Client: The target is a STAS domain-containing protein from Gammaproteobacteria.

Target sequence: MSTEIKLPENLTIHHIEDHFNELNQLFNNAENAIKIEASAVETIDSAGLQTLLVLIKNSRDNEKSISWENPVKIIQTSADKLGLSQALLLTSNSGPSIET

Starting binder sequence: SPSSYLDYLAYAERDKNGLYIYVIARGKRYRIDAENLSPEEILREVRKIIKKVDPSIRVDLKVLKQGDNIYYFFYFYDKDDDN

Computed backbone of the complex, before any changes:
Amino acid sequence: MSTEIKLPENLTIHHIEDHFNELNQLFNNAENAIKIEASAVETIDSAGLQTLLVLIKNSRDNEKSISWENPVKIIQTSADKLGLSQALLLTSNSGPSIET
Amino acid sequence: SPSSYLDYLAYAERDKNGLYIYVIARGKRYRIDAENLSPEEILREVRKIIKKVDPSIRVDLKVLKQGDNIYYFFYFYDKDDDN
């Protein structure tokens, strides 16, 4: 069974303690598969990206599968600029026709 | 249309070899061996790196503890944006 976890509108340092606590609890309570639903995300900063890195790594370390649902452009371009697309599981293929 | 891009990121990662802080700053990548560093020492090392890249950028560190886990969140901002 997969668990859908919806990201908040503002993944930023101003909200990070509450968002990390909330999301970490949701990720930990999911048993097998997590779908990260990102359609609501409007802003993200370095703290937001760090939060995603931690949550994804911890879930993978506990053998939970991670997939993205609606990974909005701001997340994808931010991850790409910082070279984090693979670590955040945002790459679908490393073939020669990947847009950058 | 234009979107928000991050020029600076730092994050902690623990593996079998220890604790490392990775810093990405304006396309350059750095690694700090942090296994034996306090949070204050970690922040100082990250600040040294950022000062070399752009002295107008400040960085702070928020440490969150949940059970036995310690999470390091780095926050970057321009001095002019502080107030």
């Amino acid at each position: 069974m997969s668990t859908e976890i919806k990201l908040p509108e503002n993944l930023t340092i101003h909200h990070i303690e509450d968002h990390f606590n909330e999301l970490n609890q949701l990720f930990n309570n999911a048993e097998n598969a997590i779908k990260i639903e990102a359609s609501a995300v409007e802003t993200i900063d370095s703290a937001g990206l760090q939060t995603l890195l931690v949550l994804i790594k911890n879930s993978r370390d506990n053998e939970k599968s991670i997939s993205w649902e609606n990974p909005v452009k701001i997340i994808q371009t931010s991850a790409d600029k910082l070279g984090l697309s693979q670590a955040l599981l945002l790459t679908s293929n490393s073939g020669p026709s990947i847009e950058t | 249309s234009p979107s928000s891009y991050l020029d600076y990121l730092a994050y902690a990662e623990r593996d079998k070899n220890g604790l490392y802080i990775y810093v990405i700053a304006r396309g350059k990548r750095y690694r700090i061996d942090a296994e034996n560093l306090s949070p204050e020492e970690i922040l100082r090392e990250v600040r040294k790196i950022i000062k070399k890249v752009d002295p107008s950028i400040r960085v702070d560190l928020k440490v969150l503890k949940q059970g036995d886990n310690i999470y390091y969140f780095f926050y970057f901002y321009d001095k002019d944006d502080d107030n």

Consultant: Every structure and binding outcome here is a computer prediction rather than a measurement.

Client: What happens with tyrosine 8 to phenylalanine in the binder?

Consultant: Predicted binding stays about the same. Either ring, sitting in a loop, only grazes the target's Ser46 and Leu82, so the hydroxyl seems to contribute little. The starting design remains the template, the best design so far on which each variant is built.

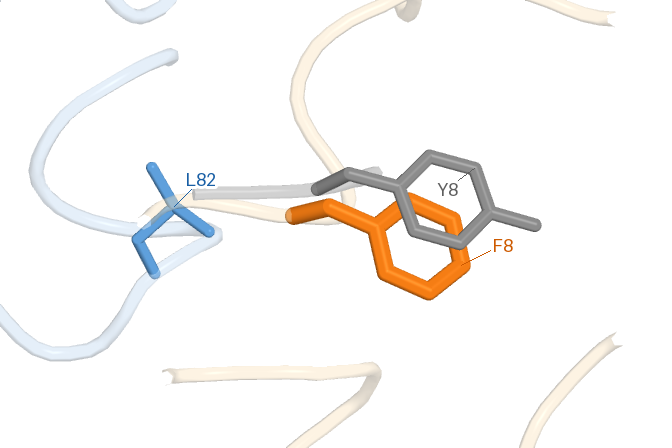
Tyrosine 8 to phenylalanine beside the target's Leu82, with the old side chain in gray, the new one in orange and target residues in blue. In every panel, a dashed line is a polar contact in that particular model; the discussion ignores those that don't recur across predictions.

Client: And tyrosine 5 to asparagine, in the same loop?

Consultant: The model finds this variant about as likely to bind as the template. Tyr5 only brushes the target's Ser78, and asparagine makes no lasting contact, so there appears to be little to lose in this pose.

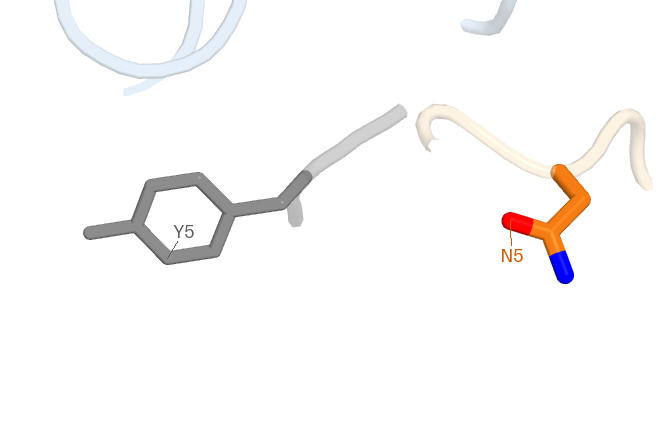
Tyrosine 5 to asparagine, with the old binder laid onto the new pose and no target residue near enough to draw.

Client: What about tyrosine 11 to phenylalanine, on the first strand?

Consultant: It is predicted to leave binding much as it is. Tyrosine rests against the target's Leu53, while phenylalanine leans on Gln50 in the same helix. One packing contact seems simply to stand in for another.

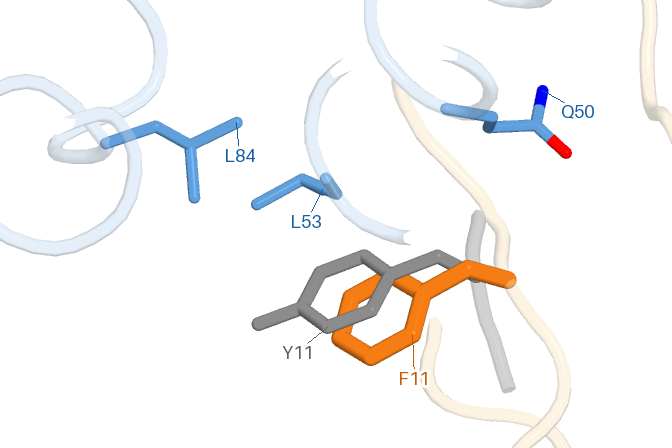
Tyrosine 11 to phenylalanine, with the target's Gln50, Leu53 and Leu84.

Client: How does serine 3 to valine fare?

Consultant: No real change in binding is expected. Neither residue keeps a contact with the target from this loop near the start of the chain, so the greasier valine has nothing obvious to settle against.

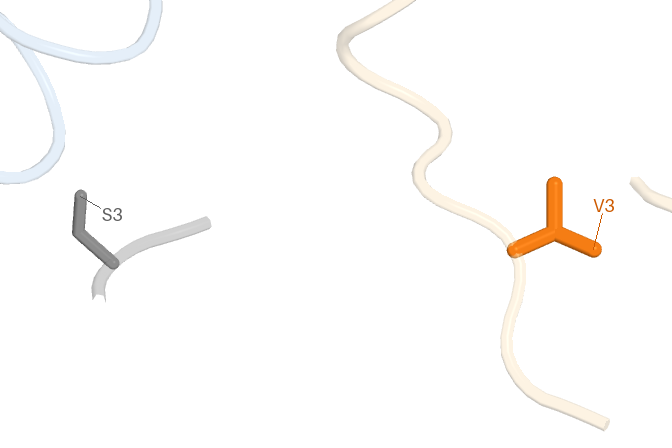
Serine 3 to valine, with the old binder overlaid on the new pose and no target residue close enough to show.

Client: Suppose we change tyrosine 11 to isoleucine?

Consultant: Predicted binding holds steady. Isoleucine lies against the target's Leu53 just as tyrosine does. Together with the phenylalanine result, this suggests that a hydrophobic side chain is enough here, with neither ring nor hydroxyl required.

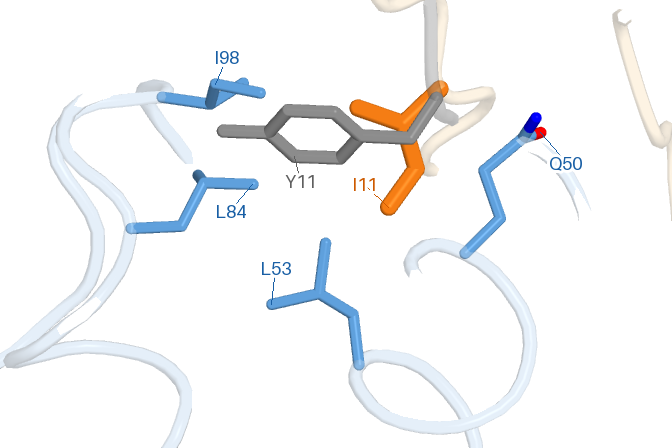
Tyrosine 11 to isoleucine, with the target's Gln50, Leu53, Leu84 and Ile98.

Client: What does phenylalanine 73 to tyrosine do, on the fifth strand?

Consultant: That replacement is predicted to impair binding. Phe73 nestles against the target's Phe20, Gln50 and Thr51, where two helices meet. With tyrosine, the model cannot place the binder reliably, so there are no new contacts to trust. The added hydroxyl may lack room, but that is only an inference.

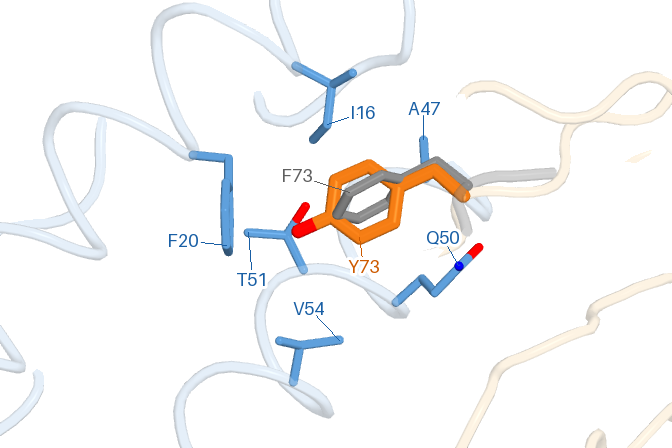
Phenylalanine 73 to tyrosine, with the target's Ile16, Phe20, Ala47, Gln50, Thr51 and Val54.

Client: And phenylalanine 73 to glutamine?

Consultant: By the model, this variant is about as likely to bind as the template. Glutamine only skims the target's Phe20 and Gln50, and the backbone hydrogen bonds from the binder's Ala10 and Phe74 to the target's Gln50 and Ser46, respectively, disappear. Perhaps in compensation, the binder's Tyr5 backbone bonds to target Ser46, and its Leu6 settles on target Ser78. Since a polar residue is tolerated, tyrosine's problem may be its size and rigidity.

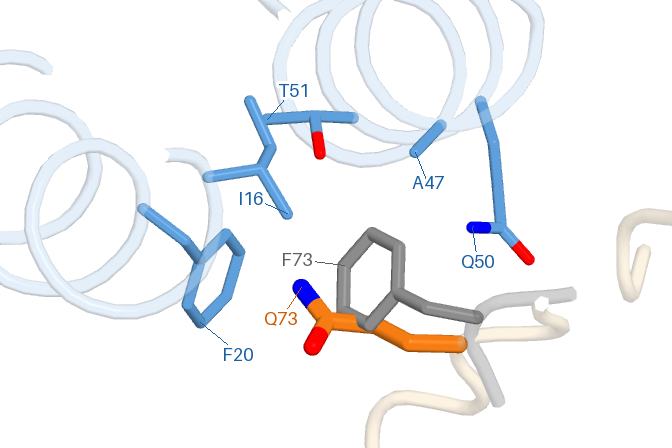
Phenylalanine 73 to glutamine, with the target's Ile16, Phe20, Ala47, Gln50 and Thr51.

Client: What about its neighbour, phenylalanine 74 to asparagine?

Consultant: This is predicted to weaken binding. Phe74 packs against the target's Gln50 while its backbone hydrogen-bonds to both Ser46 and Gln50. Asparagine keeps only the backbone bond to Gln50. The large hydrophobic side chain probably helps seat this strand against the target's helix.

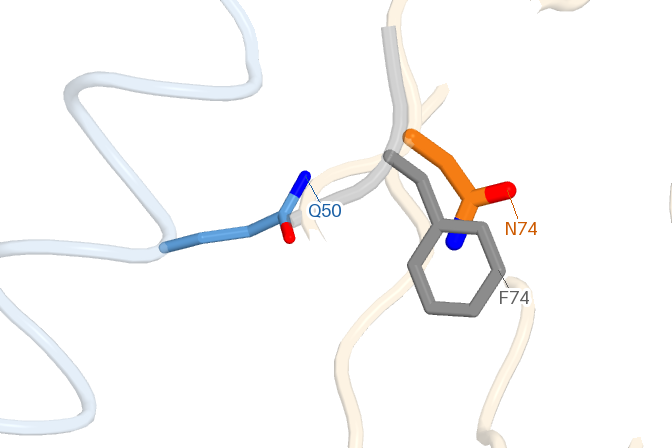
Phenylalanine 74 to asparagine beside the target's Gln50.

Client: How about lysine 62 to asparagine, on the fourth strand?

Consultant: Binding is predicted to be essentially unchanged. Lysine just reaches the target's Ile16, whereas asparagine hydrogen-bonds to Glu17, and the binder's Tyr75 gains packing on target Ile16 and Ala47. However, the binder's Ala10 and Phe74 each give up a backbone hydrogen bond, so gains and losses may cancel.

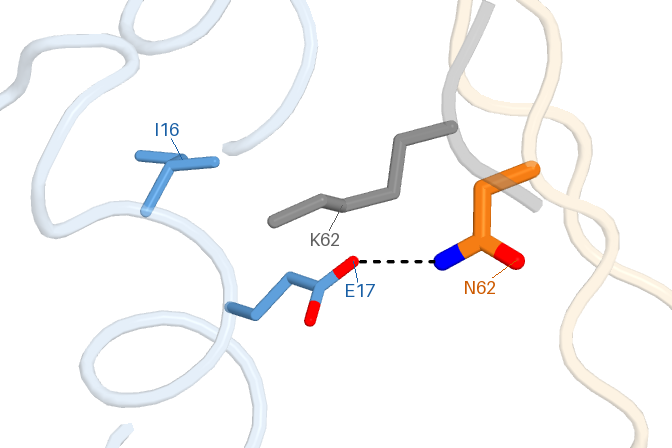
Lysine 62 to asparagine, with the target's Ile16 and Glu17.

Client: What comes of leucine 6 to methionine?

Consultant: It neither boosts nor diminishes predicted binding to any clear degree. From its loop, leucine lightly touches the target's Ile44, Lys81 and Leu82. Methionine, similarly hydrophobic but more flexible, also brushes Ser78 without packing firmly anywhere.

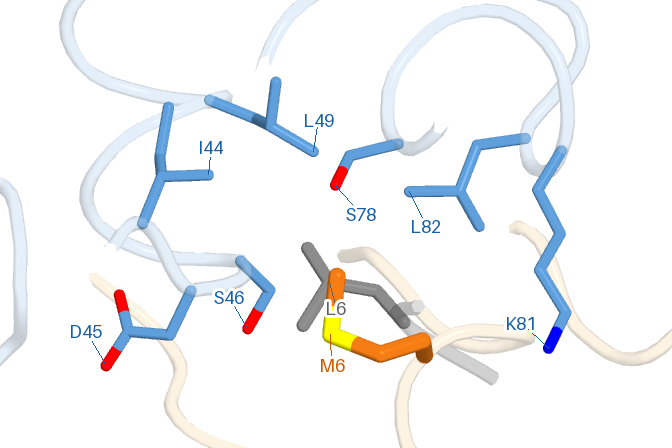
Leucine 6 to methionine, with the target's Ile44, Asp45, Ser46, Leu49, Ser78, Lys81 and Leu82.

Client: And leucine 6 to lysine?

Consultant: The predicted outcome is level with the template. Lysine keeps faint contact with the target's Lys81 and Leu82 and lets go of Ile44. That even a charge is accepted suggests this position is only loosely engaged in the current pose.

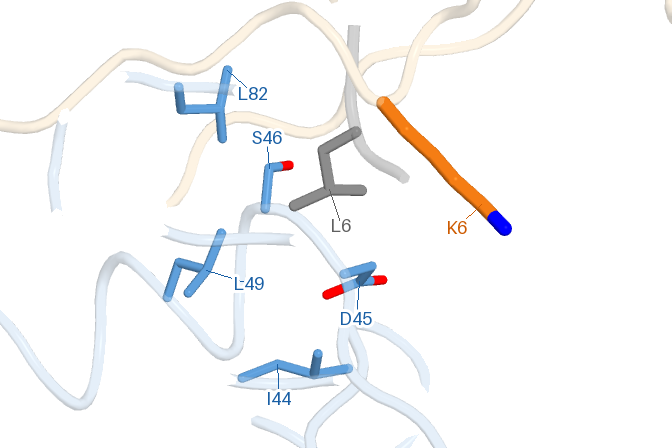
Leucine 6 to lysine, with the target's Ile44, Asp45, Ser46, Leu49 and Leu82.

Client: What does aspartate 7 to arginine do?

Consultant: It is predicted to improve binding greatly, and this variant becomes the template. Aspartate forms a salt bridge with the target's Lys81, while arginine merely grazes Leu82, so its own contacts do not explain the gain. The surrounding loop changes, though: the binder's Tyr5 and Leu6 now pack against target Ser78, and the Leu6 backbone hydrogen-bonds to it. Arginine may favor a better seating of this loop, outweighing the lost salt bridge, the binder's Leu9 leaving target Leu84, and its Ala10 releasing target Gln50.

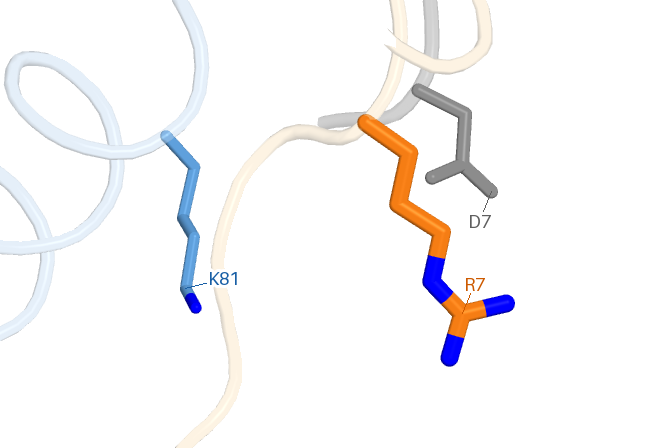
Aspartate 7 to arginine beside the target's Lys81.

Client: With Arg7 carried forward, what about tyrosine 5 to glutamine?

Consultant: The model makes this variant less likely to bind. In the new template, Tyr5 lies across the target's Thr77, Ser78 and Lys81. Glutamine holds none of these, and the binder's Leu6 loses its backbone bond to target Ser78. Asparagine was harmless when Tyr5 hardly met the target, so the ring seems to matter once the loop lies against this helix.

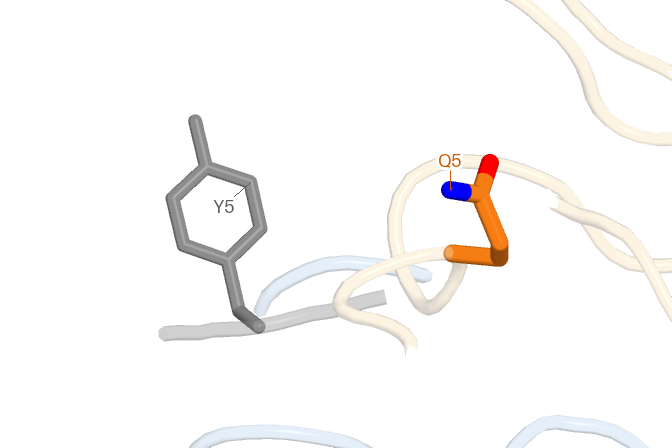
Tyrosine 5 to glutamine, with the old binder superimposed on the new pose and no target residue within drawing range.

Client: How does serine 3 to tyrosine turn out?

Consultant: Predicted binding hardly moves. Serine makes no lasting contact, and even the much larger tyrosine only brushes the target's Ile74. As with valine, the position appears too peripheral to matter.

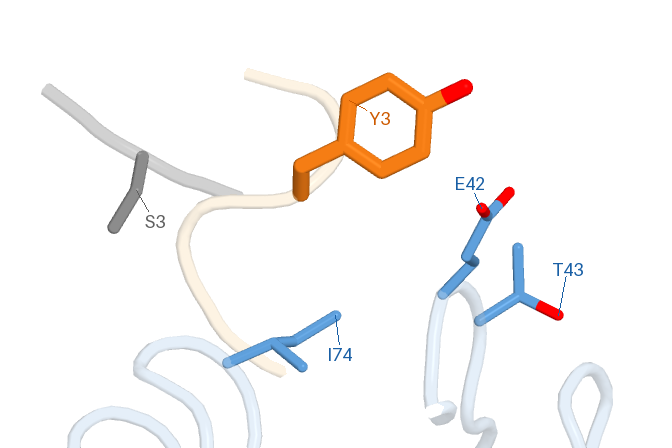
Serine 3 to tyrosine, with the old binder laid onto the new pose, near the target's Glu42, Thr43 and Ile74.

Client: And arginine 29 to glutamine, on the third strand?

Consultant: No appreciable effect on binding is predicted. Arg29 hydrogen-bonds to the backbone of the target's Leu82 in the starting design, but in this template it only skims Leu82, Gly83 and Leu84. Glutamine drops those light contacts at no apparent cost.

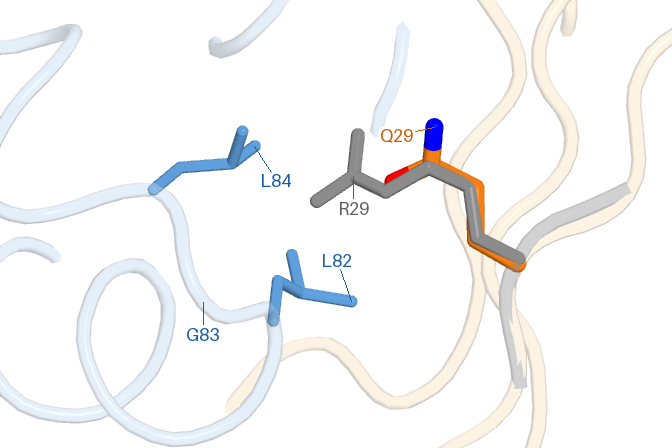
Arginine 29 to glutamine, with the target's Leu82, Gly83 and Leu84.

Client: What about leucine 9 to phenylalanine, on the first strand?

Consultant: This replacement is predicted to strengthen binding, so it joins Arg7 in the template. Leucine packs against the target's Ser46, Leu49 and Leu82. Phenylalanine keeps those and also reaches Gln50, Leu53 and Leu84, although the binder's Tyr11 comes away from target Gln50. The broader ring probably fills this leucine-rich patch between helices more completely.

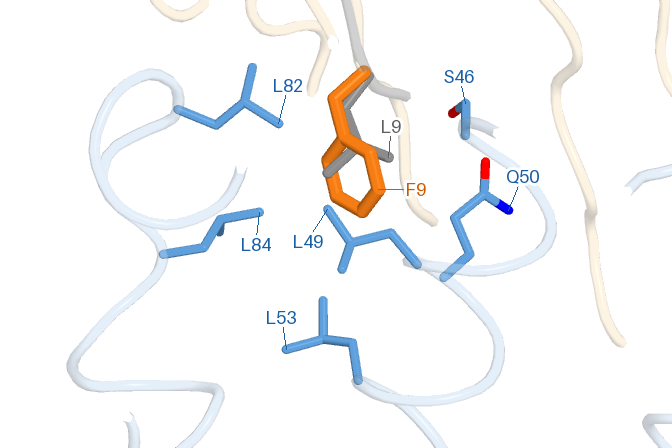
Leucine 9 to phenylalanine, with the target's Ser46, Leu49, Gln50, Leu53, Leu82 and Leu84.

Client: What happens with lysine 62 to arginine?

Consultant: The variant is about as likely to bind as the template, by the model. Lys62 now rests on the target's Ile13 and forms a salt bridge with Glu17. Arginine keeps the packing but not the bridge. As with asparagine earlier, making or losing a polar link to Glu17 seems to count for little.

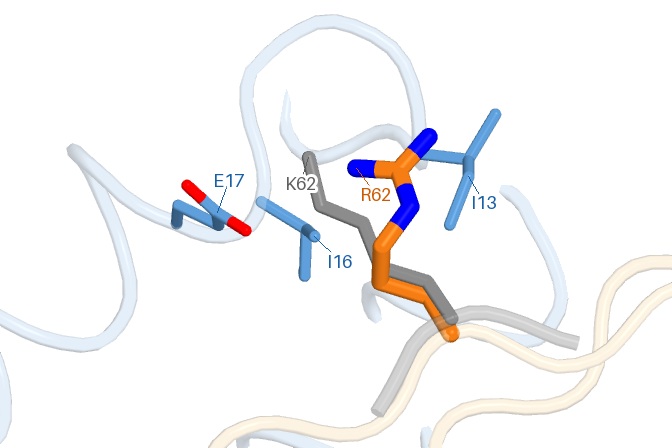
Lysine 62 to arginine, with the target's Ile13, Ile16 and Glu17.

Client: And arginine 7 to aspartate, with Phe9 in place?

Consultant: That is predicted to diminish binding sharply, so Arg7 stays. Both residues only graze the target's Leu82, and aspartate does not recover its salt bridge with Lys81. The binder's Tyr5, meanwhile, loses its hold on target Thr77, Ser78 and Lys81, and a new salt bridge between binder Glu13 and target Lys57 does not make up the difference. This supports the idea that position 7 acts through the placement of its loop.

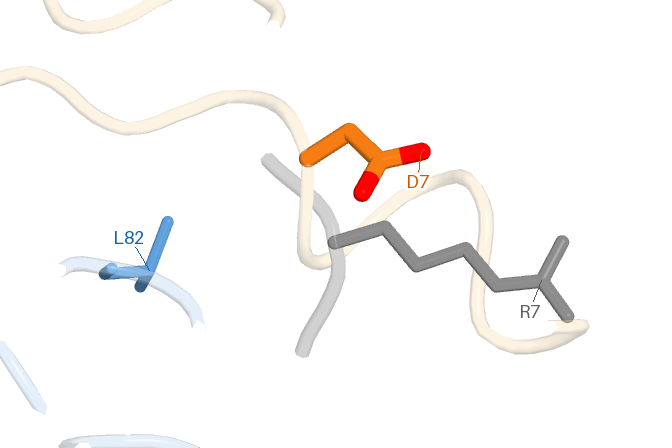
Arginine 7 to aspartate beside the target's Leu82.

Client: Which design comes out best overall?

Consultant: The one carrying aspartate 7 to arginine and leucine 9 to phenylalanine. It is far more likely to bind than the starting design, by the model, and its interface is predicted with confidence.

Its sequence is: SPSSYLRYFAYAERDKNGLYIYVIARGKRYRIDAENLSPEEILREVRKIIKKVDPSIRVDLKVLKQGDNIYYFFYFYDKDDDN

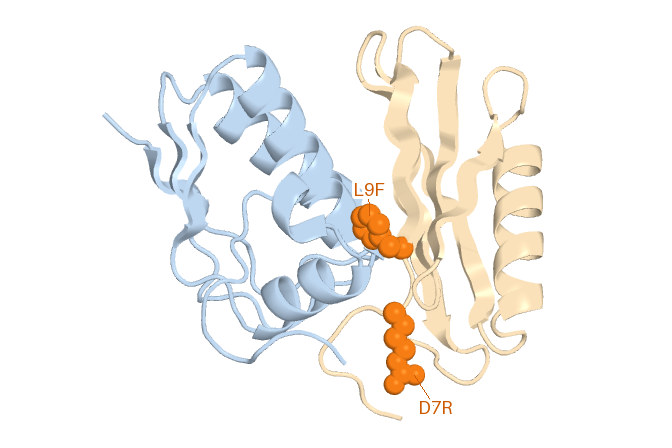
The whole final complex, with the target in pale blue, the binder in pale orange and the side chains that differ from the start as orange spheres.

Client: So what does this target want from a binder?

Consultant: The predictions favor hydrophobic side chains laid against its helices. At binder position 9, they prefer phenylalanine to leucine for covering the target's Leu49, Leu53, Leu82 and Leu84. They favor arginine at binder position 7, apparently because it lets the binder's Tyr5 and Leu6 settle around target Ser78, and Tyr5 is then worth keeping.

On the binder's fifth strand, they favor Phe74 against target Gln50, with backbone hydrogen bonds to the same helix. The binder's Phe73 fits among the target's Ile16, Phe20, Ala47, Gln50 and Thr51, although glutamine is tolerated there in the starting design. The binder's Leu64, Gln66 and Tyr71 surround target Phe20, with Gln66 hydrogen-bonding to target Asn21 and Asn24, but no variant tests their importance. Binder position 11 accepts the hydrophobic residues tried, and positions 3, 8, 29 and 62 show little preference among their replacements.

The predictions argue against aspartate at binder position 7, glutamine at 5 once the loop is seated, tyrosine at 73 and asparagine at 74. Overall, they favor well-fitted packing and a well-placed loop over any individual salt bridge.